Substitutions in an antibody Fv against a HigA family antidote

The target is an addiction module HigA family antidote from Pseudomonadota.

Target sequence: MRNTKRRPVTVGEMLVTEFLEPMNIEISELAEAMGVHRNTLSRIAHDKGTLTAPMAIKLAAALGNTPEFWLNIQHAVELWDVRHRAYEQEAKNVRRVKPHELPLKQA

Starting Fv, with heavy chain (HC) and light chain (LC) each numbered sequentially: VH: QVQLVQSGAEVKKPGASVKVSCKASGYTFTKRAINWMRQAPGQGLEWMGWIDPKDGDTTYADKFQGRVTFTLDTSISTAYMELSRLRSDDTAVYYCARVLSKENPGISTKWGQGTLVTVSS VL: DVVMTQSPLSLPVTLGQPASISCRSSQSLLDDAGFNWLHWYLQKPGQSPQLLIYLVSYRMWGVPDRFSGSGSGTDFTLKISRVEAEDVGVYYCMQSLSEPPTFGQGTKLEIK

Predicted structure:
């Protein structure tokens, strides 16, 4: 049963389901409008690559929305993944640092 | 353009069955699950379950388990909902809707136009 | 089942004024990753429902920034900073943490 996993929507899913399909445009057409290689955009659309801030700016300009829209979607998925899939392994060998002197009063 | 087009309104007697169709277009039918909801007159929305067109996997809300069946015809990109042993309190508008994310099937963004099913003697 | 309770059920508002809709759940909607699985839909007159906001505060594209969502755990709020005529309809909160997904009763927003 897939419905026991509540992973947030990905950048690729949002791009395809709410933009490309309703607008009836292809990845190649969007990539040309953005001035980027088709492969770069295809990887984002298939959740095979990270959306960088420069890429988010180009994507937002081409689609008429904001870079924050796309980056927030990606951030939600990345945070969810860290907490559910890899967090325990990522923290397993991390050493906690401690102050050498009196506790800091202010940051 | 993404569309979900449902079959027309139906009038049924108590004890009968109804089968509502939901034809999808404008996207790859097997890539997103279909939710089924209903809305009784003047009432809120109620989730009935969902079906994954990729493999036909289904989940039914407990309230409808044993009375509802979801089926597919992938050759025509169509989902079906059949509700049996109808009662007067099954009178509602029935909706199909496509999920936003395959790993998050409870959230839908594209809804059919609704199908009114009236159950009366 | 998780019970979703909305208030008010009827919300007449003067154009240009703010509106606020409350949604309470009978169980926490917070998952162990810190996300609340609470969403807002709008059903405009004669239309099917449309998703406005998912995961409390993430607006779908095309939804004006005068709509905002907040809350955590069992208490959630949808706010409209300045109501416009196109905002008329029934607003539903919906949870998708626990099966079955469940909707609130709806809040009918009208221009008075």
């Amino acid at each position: 049963m897939r419905n026991t996993k509540r992973r947030p929507v990905t950048v690729g899913e949002m791009l395809v389901t709410e933009f490309l399909e309703p607008m009836n445009i292809e990845i190649s057409e969007l990539a040309e409008a953005m001035g980027v290689h088709r492969n770069t955009l295809s990887r984002i659309a298939h959740d095979k690559g990270t959306l960088t801030a420069p890429m988010a700016i180009k994507l937002a300009a081409a689609l008429g929305n904001t870079p924050e829209f796309w980056l927030n979607i990606q951030h939600a998925v990345e945070l969810w993944d860290v907490r559910h899939r890899a967090y325990e392994q990522e923290a397993k060998n991390v050493r906690r640092v401690k102050p050498h002197e009196l506790p800091l009063k202010q940051a | 353009q993404v569309q979900l087009v449902q079959s027309g309104a139906e009038v049924k007697k108590p004890g009968a069955s109804v089968k509502v169709s939901c034809k999808a277009s404008g996207y790859t039918f097997t890539k997103r699950a279909i939710n089924w909801m209903r809305q009784a007159p003047g009432q809120g929305l109620e989730w009935m379950g969902w079906i994954d067109p990729k493999d036909g996997d289904t989940t039914y809300a407990d309230k409808f388990q044993g009375r509802v069946t979801f089926t597919l015809d992938t050759s025509i990109s169509t989902a079906y909902m059949e509700l049996s042993r109808l009662r007067s309190d099954d009178t509602a508008v029935y909706y199909c809707a496509r999920v936003l994310s395959k790993e998050n099937p409870g959230i839908s963004t594209k809804w059919g136009q609704g199908t009114l099913v009236t159950v009366s003697s | 089942d998780v019970v979703m309770t909305q208030s008010p059920l009827s919300l007449p508002v003067t154009l240009g004024q703010p509106a606020s809709i409350s949604c309470r759940s009978s169980q926490s909607l917070l998952d162990d990753a810190g996300f609340n699985w609470l969403h807002w839909y709008l059903q405009k007159p004669g239309q099917s429902p449309q998703l406005l906001i998912y995961l409390v505060s993430y607006r779908m594209w095309g939804v004006p920034d005068r709509f905002s969502g907040s809350g955590s755990g069992t208490d959630f709020t949808l706010k409209i900073s300045r109501v416009e005529a196109e905002d008329v309809g029934v607003y539903y909160c919906m949870q998708s943490l626990s099966e079955p997904p469940t909707f609130g009763q709806g809040t009918k927003l009208e221009i008075k």

All structures and binding outcomes here are computed predictions, not experimental measurements.

1. With G to A at HC position 26 and T to L at HC position 109, binding is expected to decrease relative to the starting Fv, which remains the reference. HC G26 in CDR-H1 only grazes target E21, whereas HC T109 in CDR-H3 lies against target E18 and hydrogen bonds to it. The variant cannot be placed reliably. Leucine has no hydroxyl to offer the carboxylate, a plausible cause, but the two substitutions are not separated.

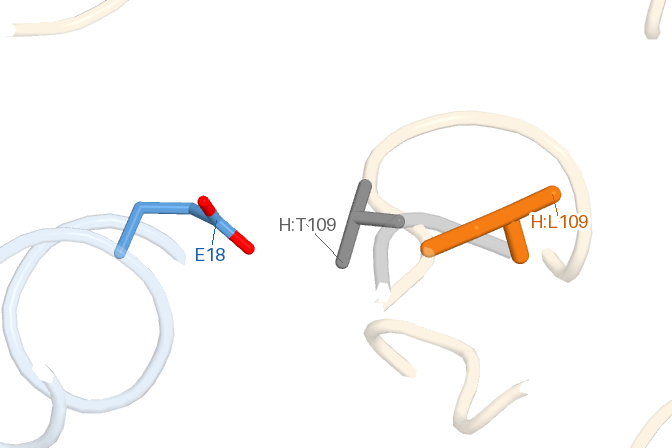
T to L at HC position 109 beside target E18, with the old side chain gray, the new one orange and the target blue. Here and below, any dashes link polar atoms that lie close in one sampled model; the text counts only contacts that most of the models share.

2. For Y to N at HC position 27 with L to A at HC position 100, predicted binding goes down sharply. In the reference, HC Y27 in CDR-H1 rests on target E21, and HC L100 in CDR-H3 sits against target V9 and E18. Both substitutions remove nonpolar surface, which may be why no convincing complex emerges.

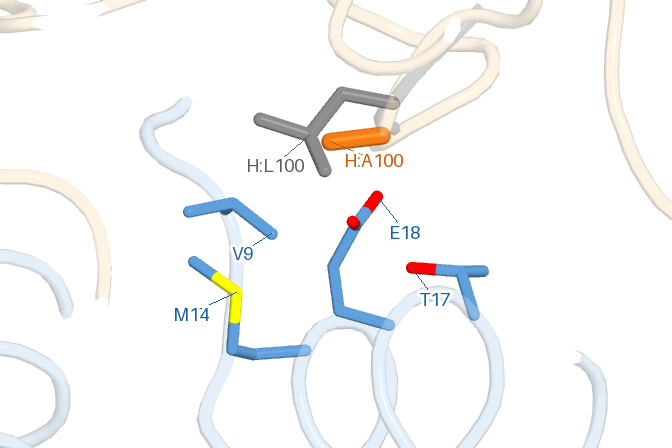
L to A at HC position 100, with target V9, M14, T17 and E18.

3. Changing T to K at HC position 109 and D to Y at LC position 31 makes the Fv a far worse predicted binder. Lysine replaces the short hydrogen-bonding partner of target E18, while tyrosine adds bulk in CDR-L1, where the aspartate only brushes target W80. A lysine near a glutamate sounds attractive, but it may be too long here. With the binding mode unresolved, either substitution could be responsible.

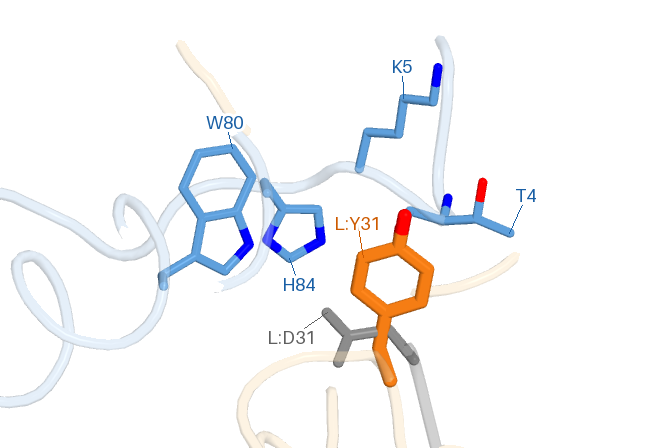
D to Y at LC position 31, with target T4, K5, W80 and H84.

4. The substitution G to E at LC position 34 is predicted to be strongly affinity-enhancing, and this design becomes the reference. The CDR-L1 glycine hardly reaches target R83, while glutamate lies against it. The gain probably comes from supplying a side chain where there was none, with a charge that complements the arginine.

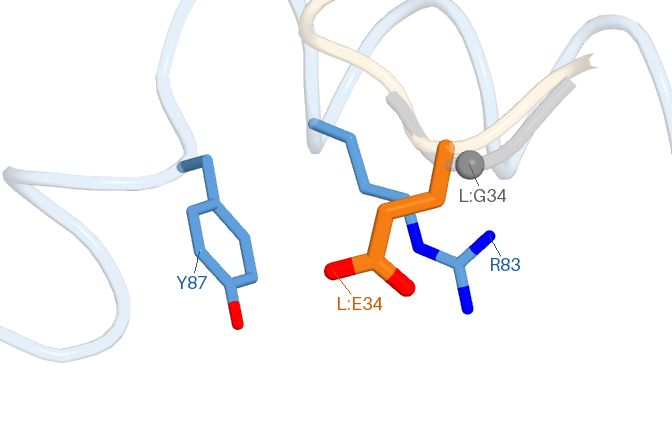
G to E at LC position 34, with target R83 and Y87.

5. Together, G to N at HC position 26 and Y to H at HC position 27 likely leave modelled complex formation about the same, so the reference stands. Both CDR-H1 positions give up target E21 and merely skim target N24, and LC Y58 loses its packing against target N72. The HC Y27 contact thus seems dispensable, which casts suspicion on the loss of HC L100 in design 2.

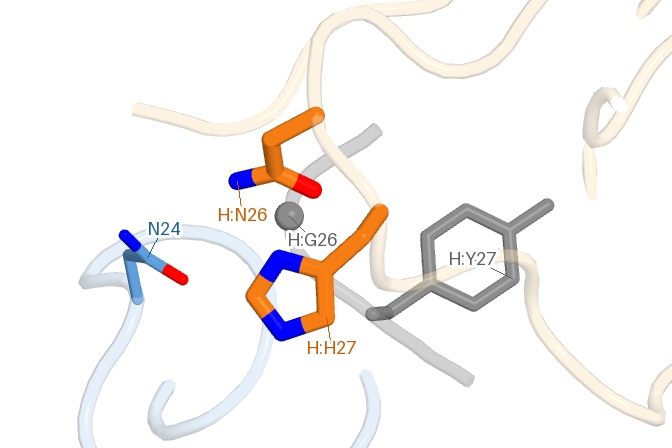
G to N at HC position 26 and Y to H at HC position 27 near target N24, with the old binder laid onto the new pose.

6. Incorporating L to P at HC position 100 is predicted to reduce affinity greatly. The leucine packs against target V9 and E18, and with proline the Fv finds no dependable orientation. Proline offers less reach, lacks an amide hydrogen and constrains the backbone, so the cost may lie in lost packing, a distorted CDR-H3, or both.

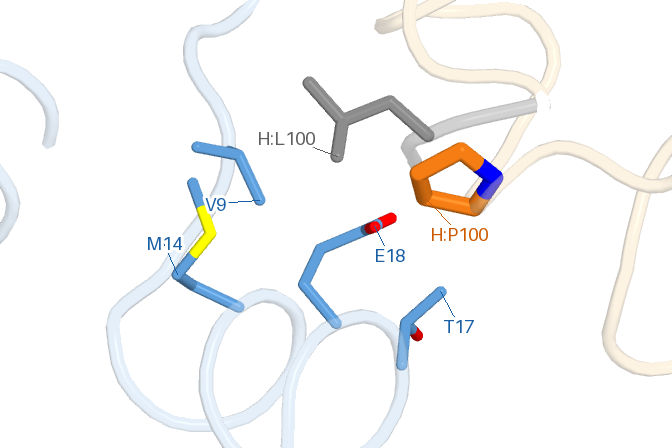
L to P at HC position 100, with target V9, M14, T17 and E18.

7. Once Y to M at LC position 58 and S to Q at LC position 98 are introduced, binding is expected to increase, and both are carried forward. In CDR-L2, tyrosine contacts target N72 and A76, whereas the flexible methionine settles against N72 and the nonpolar I73. In CDR-L3, serine has no lasting contact, and glutamine lightly touches target M1 through T4. Contacts with target R6 also rearrange: it gains a main-chain hydrogen bond with HC E103, a salt bridge with LC D31 and packing from LC L97, while losing its hydrogen bond to the LC S96 backbone. A better fit on either the helix or the N-terminal segment could account for the gain.

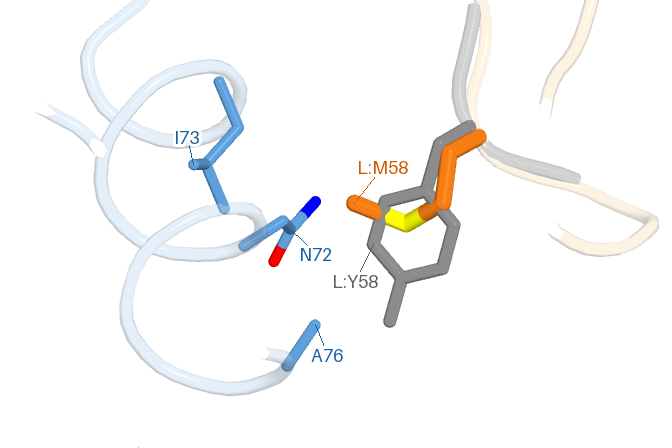
Y to M at LC position 58, with target N72, I73 and A76.

8. With R to Y at HC position 32, predicted binding stays roughly put, and the reference keeps arginine. This CDR-H1 arginine hydrogen bonds to target T17 and forms a salt bridge with target E21; tyrosine packs against and hydrogen bonds to both. HC K31 picks up a salt bridge to E21, while the HC K102 backbone loses its hydrogen bond to target E13. It looks like an even exchange.

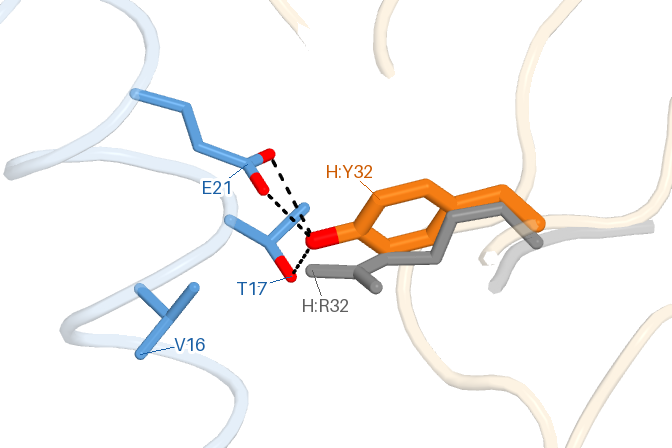
R to Y at HC position 32, with target V16, T17 and E21.

9. Changing E to Y at HC position 103 makes no appreciable difference to computed binding and is not retained. The CDR-H3 glutamate has a salt bridge with target K5, a main-chain hydrogen bond with target R6 and packing against target R7. Tyrosine preserves only the packing, which suggests that those polar contacts add little net benefit, or that the ring compensates for them.

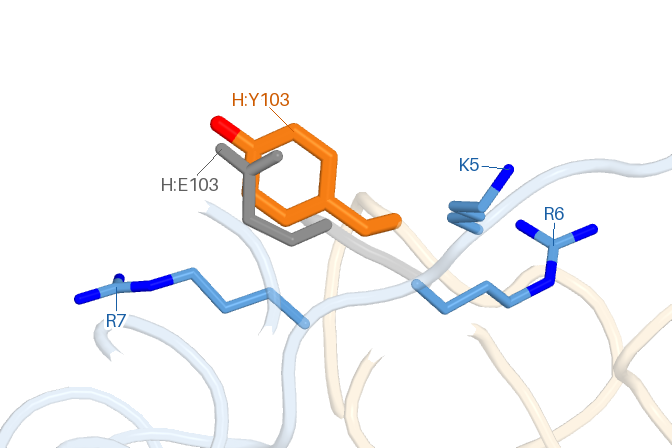
E to Y at HC position 103, with target K5, R6 and R7.

10. The pair F to D at LC position 35 and Y to G at LC position 54 is predicted to be severely affinity-reducing. LC F35 in CDR-L1 covers target A76, L79 and W80, and LC Y54 in CDR-L2 covers target V9 and M14. The variant yields no trustworthy complex. Putting a charge against one hydrophobic patch and stripping the ring from another could each be costly, though their shares are unknown.

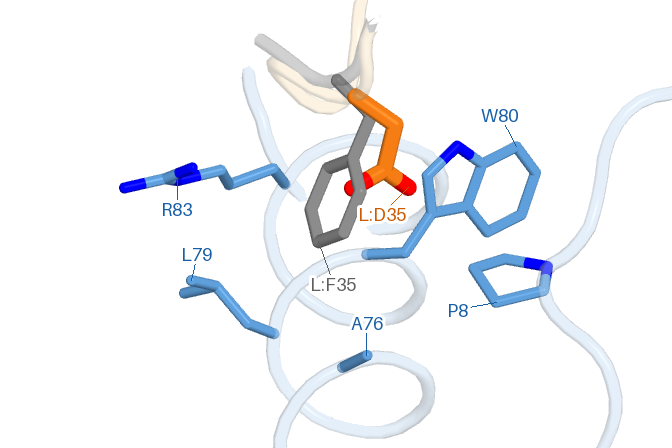
F to D at LC position 35, laid onto the earlier design's pose, with target P8, A76, L79, W80 and R83.

11. Combining I to L at HC position 107 with S to V at LC position 96 likely favors modelled complex formation, giving a new reference. Neither residue at HC 107 in CDR-H3 holds a contact with the target, and LC 96 in CDR-L3 hydrogen bonds to target T4 through its backbone before and after. These direct contacts do not explain the gain. Elsewhere, HC L100 adds packing against target T17 and LC E99 against T4, while the HC K102 backbone releases target E13, so the effect may come indirectly through loop shape.

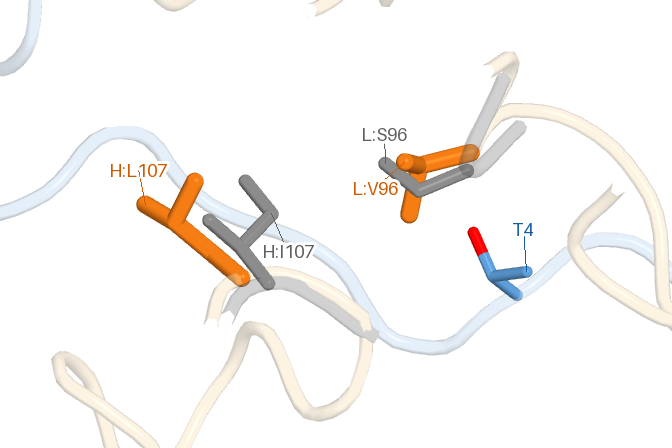
S to V at LC position 96 and I to L at HC position 107, with target T4.

12. Incorporating Y to K at HC position 27 and W to D at LC position 37 is expected to reduce affinity. The framework tryptophan spans target R6, R7, P8 and W80, while aspartate scarcely reaches R6. The lysine abandons the tyrosine's contact with target E21. HC R32 also loses its salt bridge to E21, and HC R98 and L100 lose contacts with target T17. New contacts from HC T28, K102 and K110 apparently do not compensate. Since HC 27 tolerates histidine in design 5, the missing indole is the likelier cause.

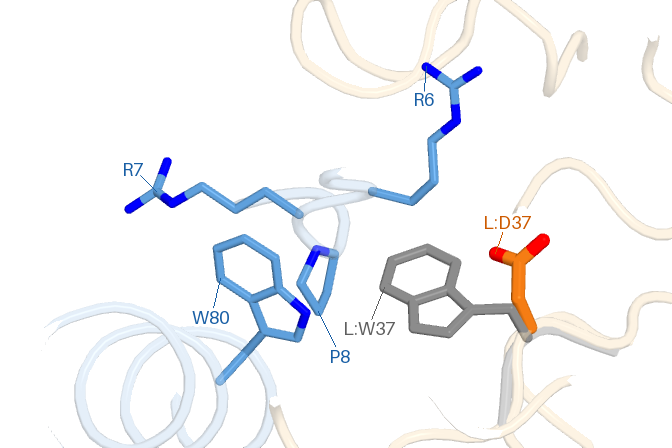
W to D at LC position 37, with target R6, R7, P8 and W80.

13. With T to S at HC position 109, binding is expected to stay about level with the reference, which keeps threonine. Serine loses the packing against target E18 but preserves the hydrogen bond. A small hydroxyl side chain therefore seems sufficient, consistent with the poorer predictions for leucine and lysine, although each of those comes with a second substitution.

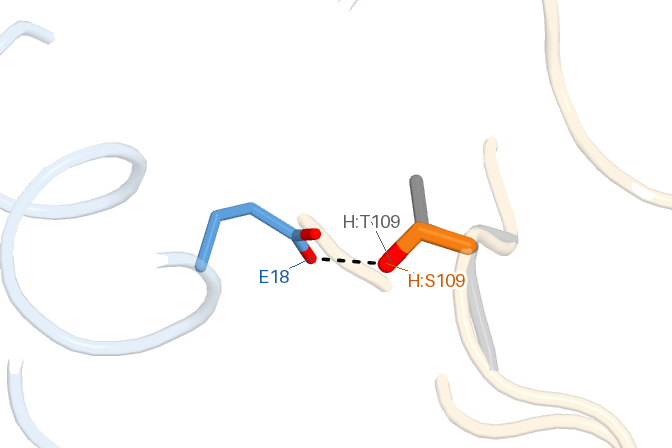
T to S at HC position 109, with target E18.

14. On reverting E to G at LC position 34, predicted binding goes down. In this reference the glutamate both packs against target R83 and forms a salt bridge with it; glycine leaves only a glancing contact. LC D32 also loses packing against target H84, LC W37 against target W80, and the LC V96 backbone loses its hydrogen bond to target T4. This agrees with design 4 and suggests that the glutamate helps seat the surrounding light chain.

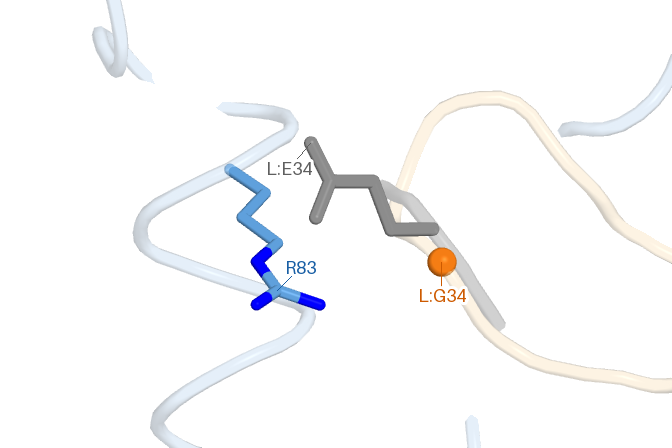
E to G at LC position 34, with target R83.

15. Changing D to Q at LC position 32 and F to L at LC position 35 makes the Fv a much worse predicted binder. In CDR-L1, glutamine retains the aspartate's hydrogen bond and packing with target H84, but leucine keeps only target W80, losing A76 and L79. LC D31 and W37 also lose contacts with W80, and LC A33 with H84, while LC Y54 gains a hydrogen bond to the target V9 backbone. The pattern points toward LC 35, where hydrophobicity without a broad ring may be insufficient, though the glutamine cannot be ruled out.

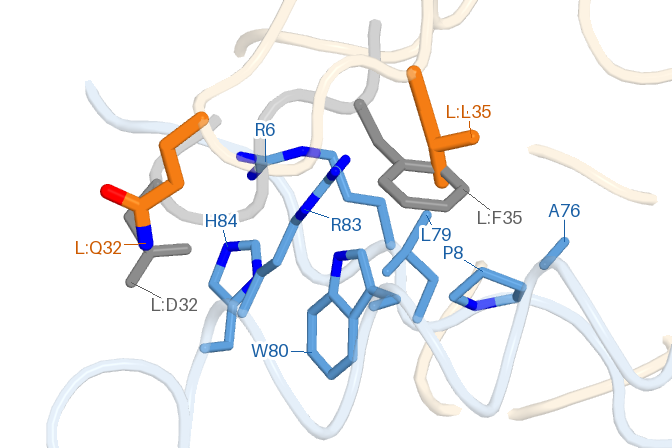
F to L at LC position 35 and D to Q at LC position 32, with target residues including A76, L79, W80 and H84.

16. The pair N to W at HC position 104 and W to H at LC position 61 is predicted to be roughly affinity-neutral and is not kept. In CDR-H3, asparagine just brushes target R7, whereas tryptophan rests on target T4. The LC 61 framework tryptophan covers target F19, G64, N65 and F69; histidine keeps F19 and F69 and adds packing and a hydrogen bond with target E18. The hydrogen bond to target E13 passes from HC S101 to the HC K102 backbone, and HC E103 loses its main-chain bond with target R7. Gains and losses appear to cancel.

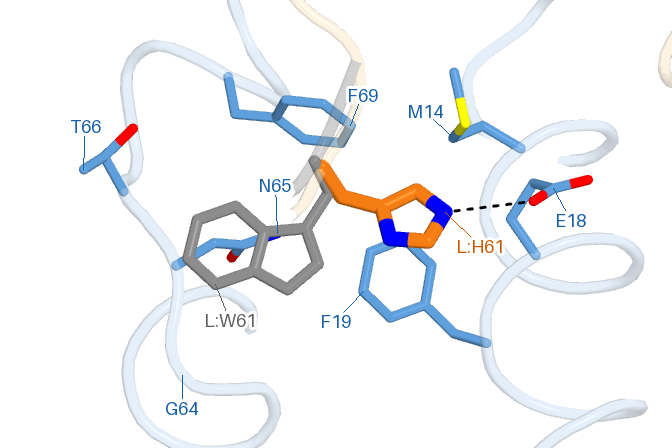
W to H at LC position 61, with target residues including E18, F19, G64, N65 and F69.

Design 11 is the best overall and is predicted to bind far better than the starting Fv. It carries I to L at HC position 107 and, on the LC, G to E at position 34, Y to M at position 58, S to V at position 96 and S to Q at position 98.

Final sequence: VH: QVQLVQSGAEVKKPGASVKVSCKASGYTFTKRAINWMRQAPGQGLEWMGWIDPKDGDTTYADKFQGRVTFTLDTSISTAYMELSRLRSDDTAVYYCARVLSKENPGLSTKWGQGTLVTVSS VL: DVVMTQSPLSLPVTLGQPASISCRSSQSLLDDAEFNWLHWYLQKPGQSPQLLIYLVSMRMWGVPDRFSGSGSGTDFTLKISRVEAEDVGVYYCMQVLQEPPTFGQGTKLEIK

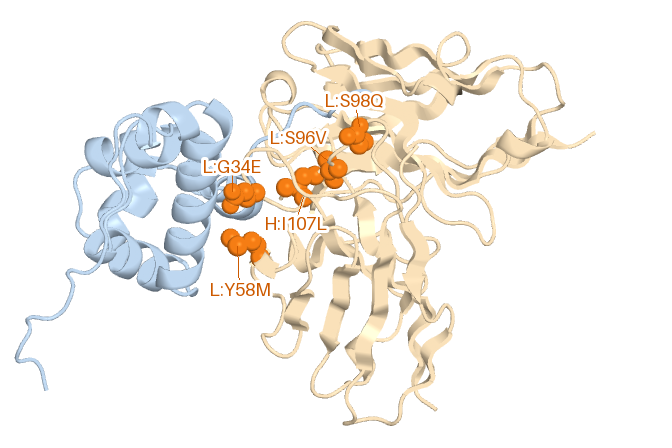
The whole final complex, with the target pale blue, the binder pale orange and side chains that differ from the start as orange spheres.

Against this target, the predictions favor broad nonpolar contacts flanked by complementary charges. The clearest preferences, each tested alone, are glutamate over glycine at LC 34, facing target R83, and leucine over proline at HC 100, lying across target V9, M14, T17 and E18. Paired substitutions suggest keeping aromatics at LC 35 for target A76, L79 and W80, at LC 37 for target R6 through P8 and W80, and at LC 54 for target V9 and M14. Target E18 appears to suit a small hydroxyl at HC 109, either threonine or serine.

The predictions also favor LC M58 with LC Q98, and HC L107 with LC V96, though the evidence is for the pairs only. In the resulting complex, CDR-L3 runs along the target's N terminus. HC R98 forms a salt bridge with target E21 but is never varied, while HC 26, 27, 32, 103 and 104 and LC 61 accept certain replacements without predicted gain. The substitutions to avoid, on these predictions, are those that shrink the aromatics at LC 35, 37 and 54 or put an acid at the first two, shorten or constrain HC 100, put a long side chain at HC 109, or remove the glutamate at LC 34.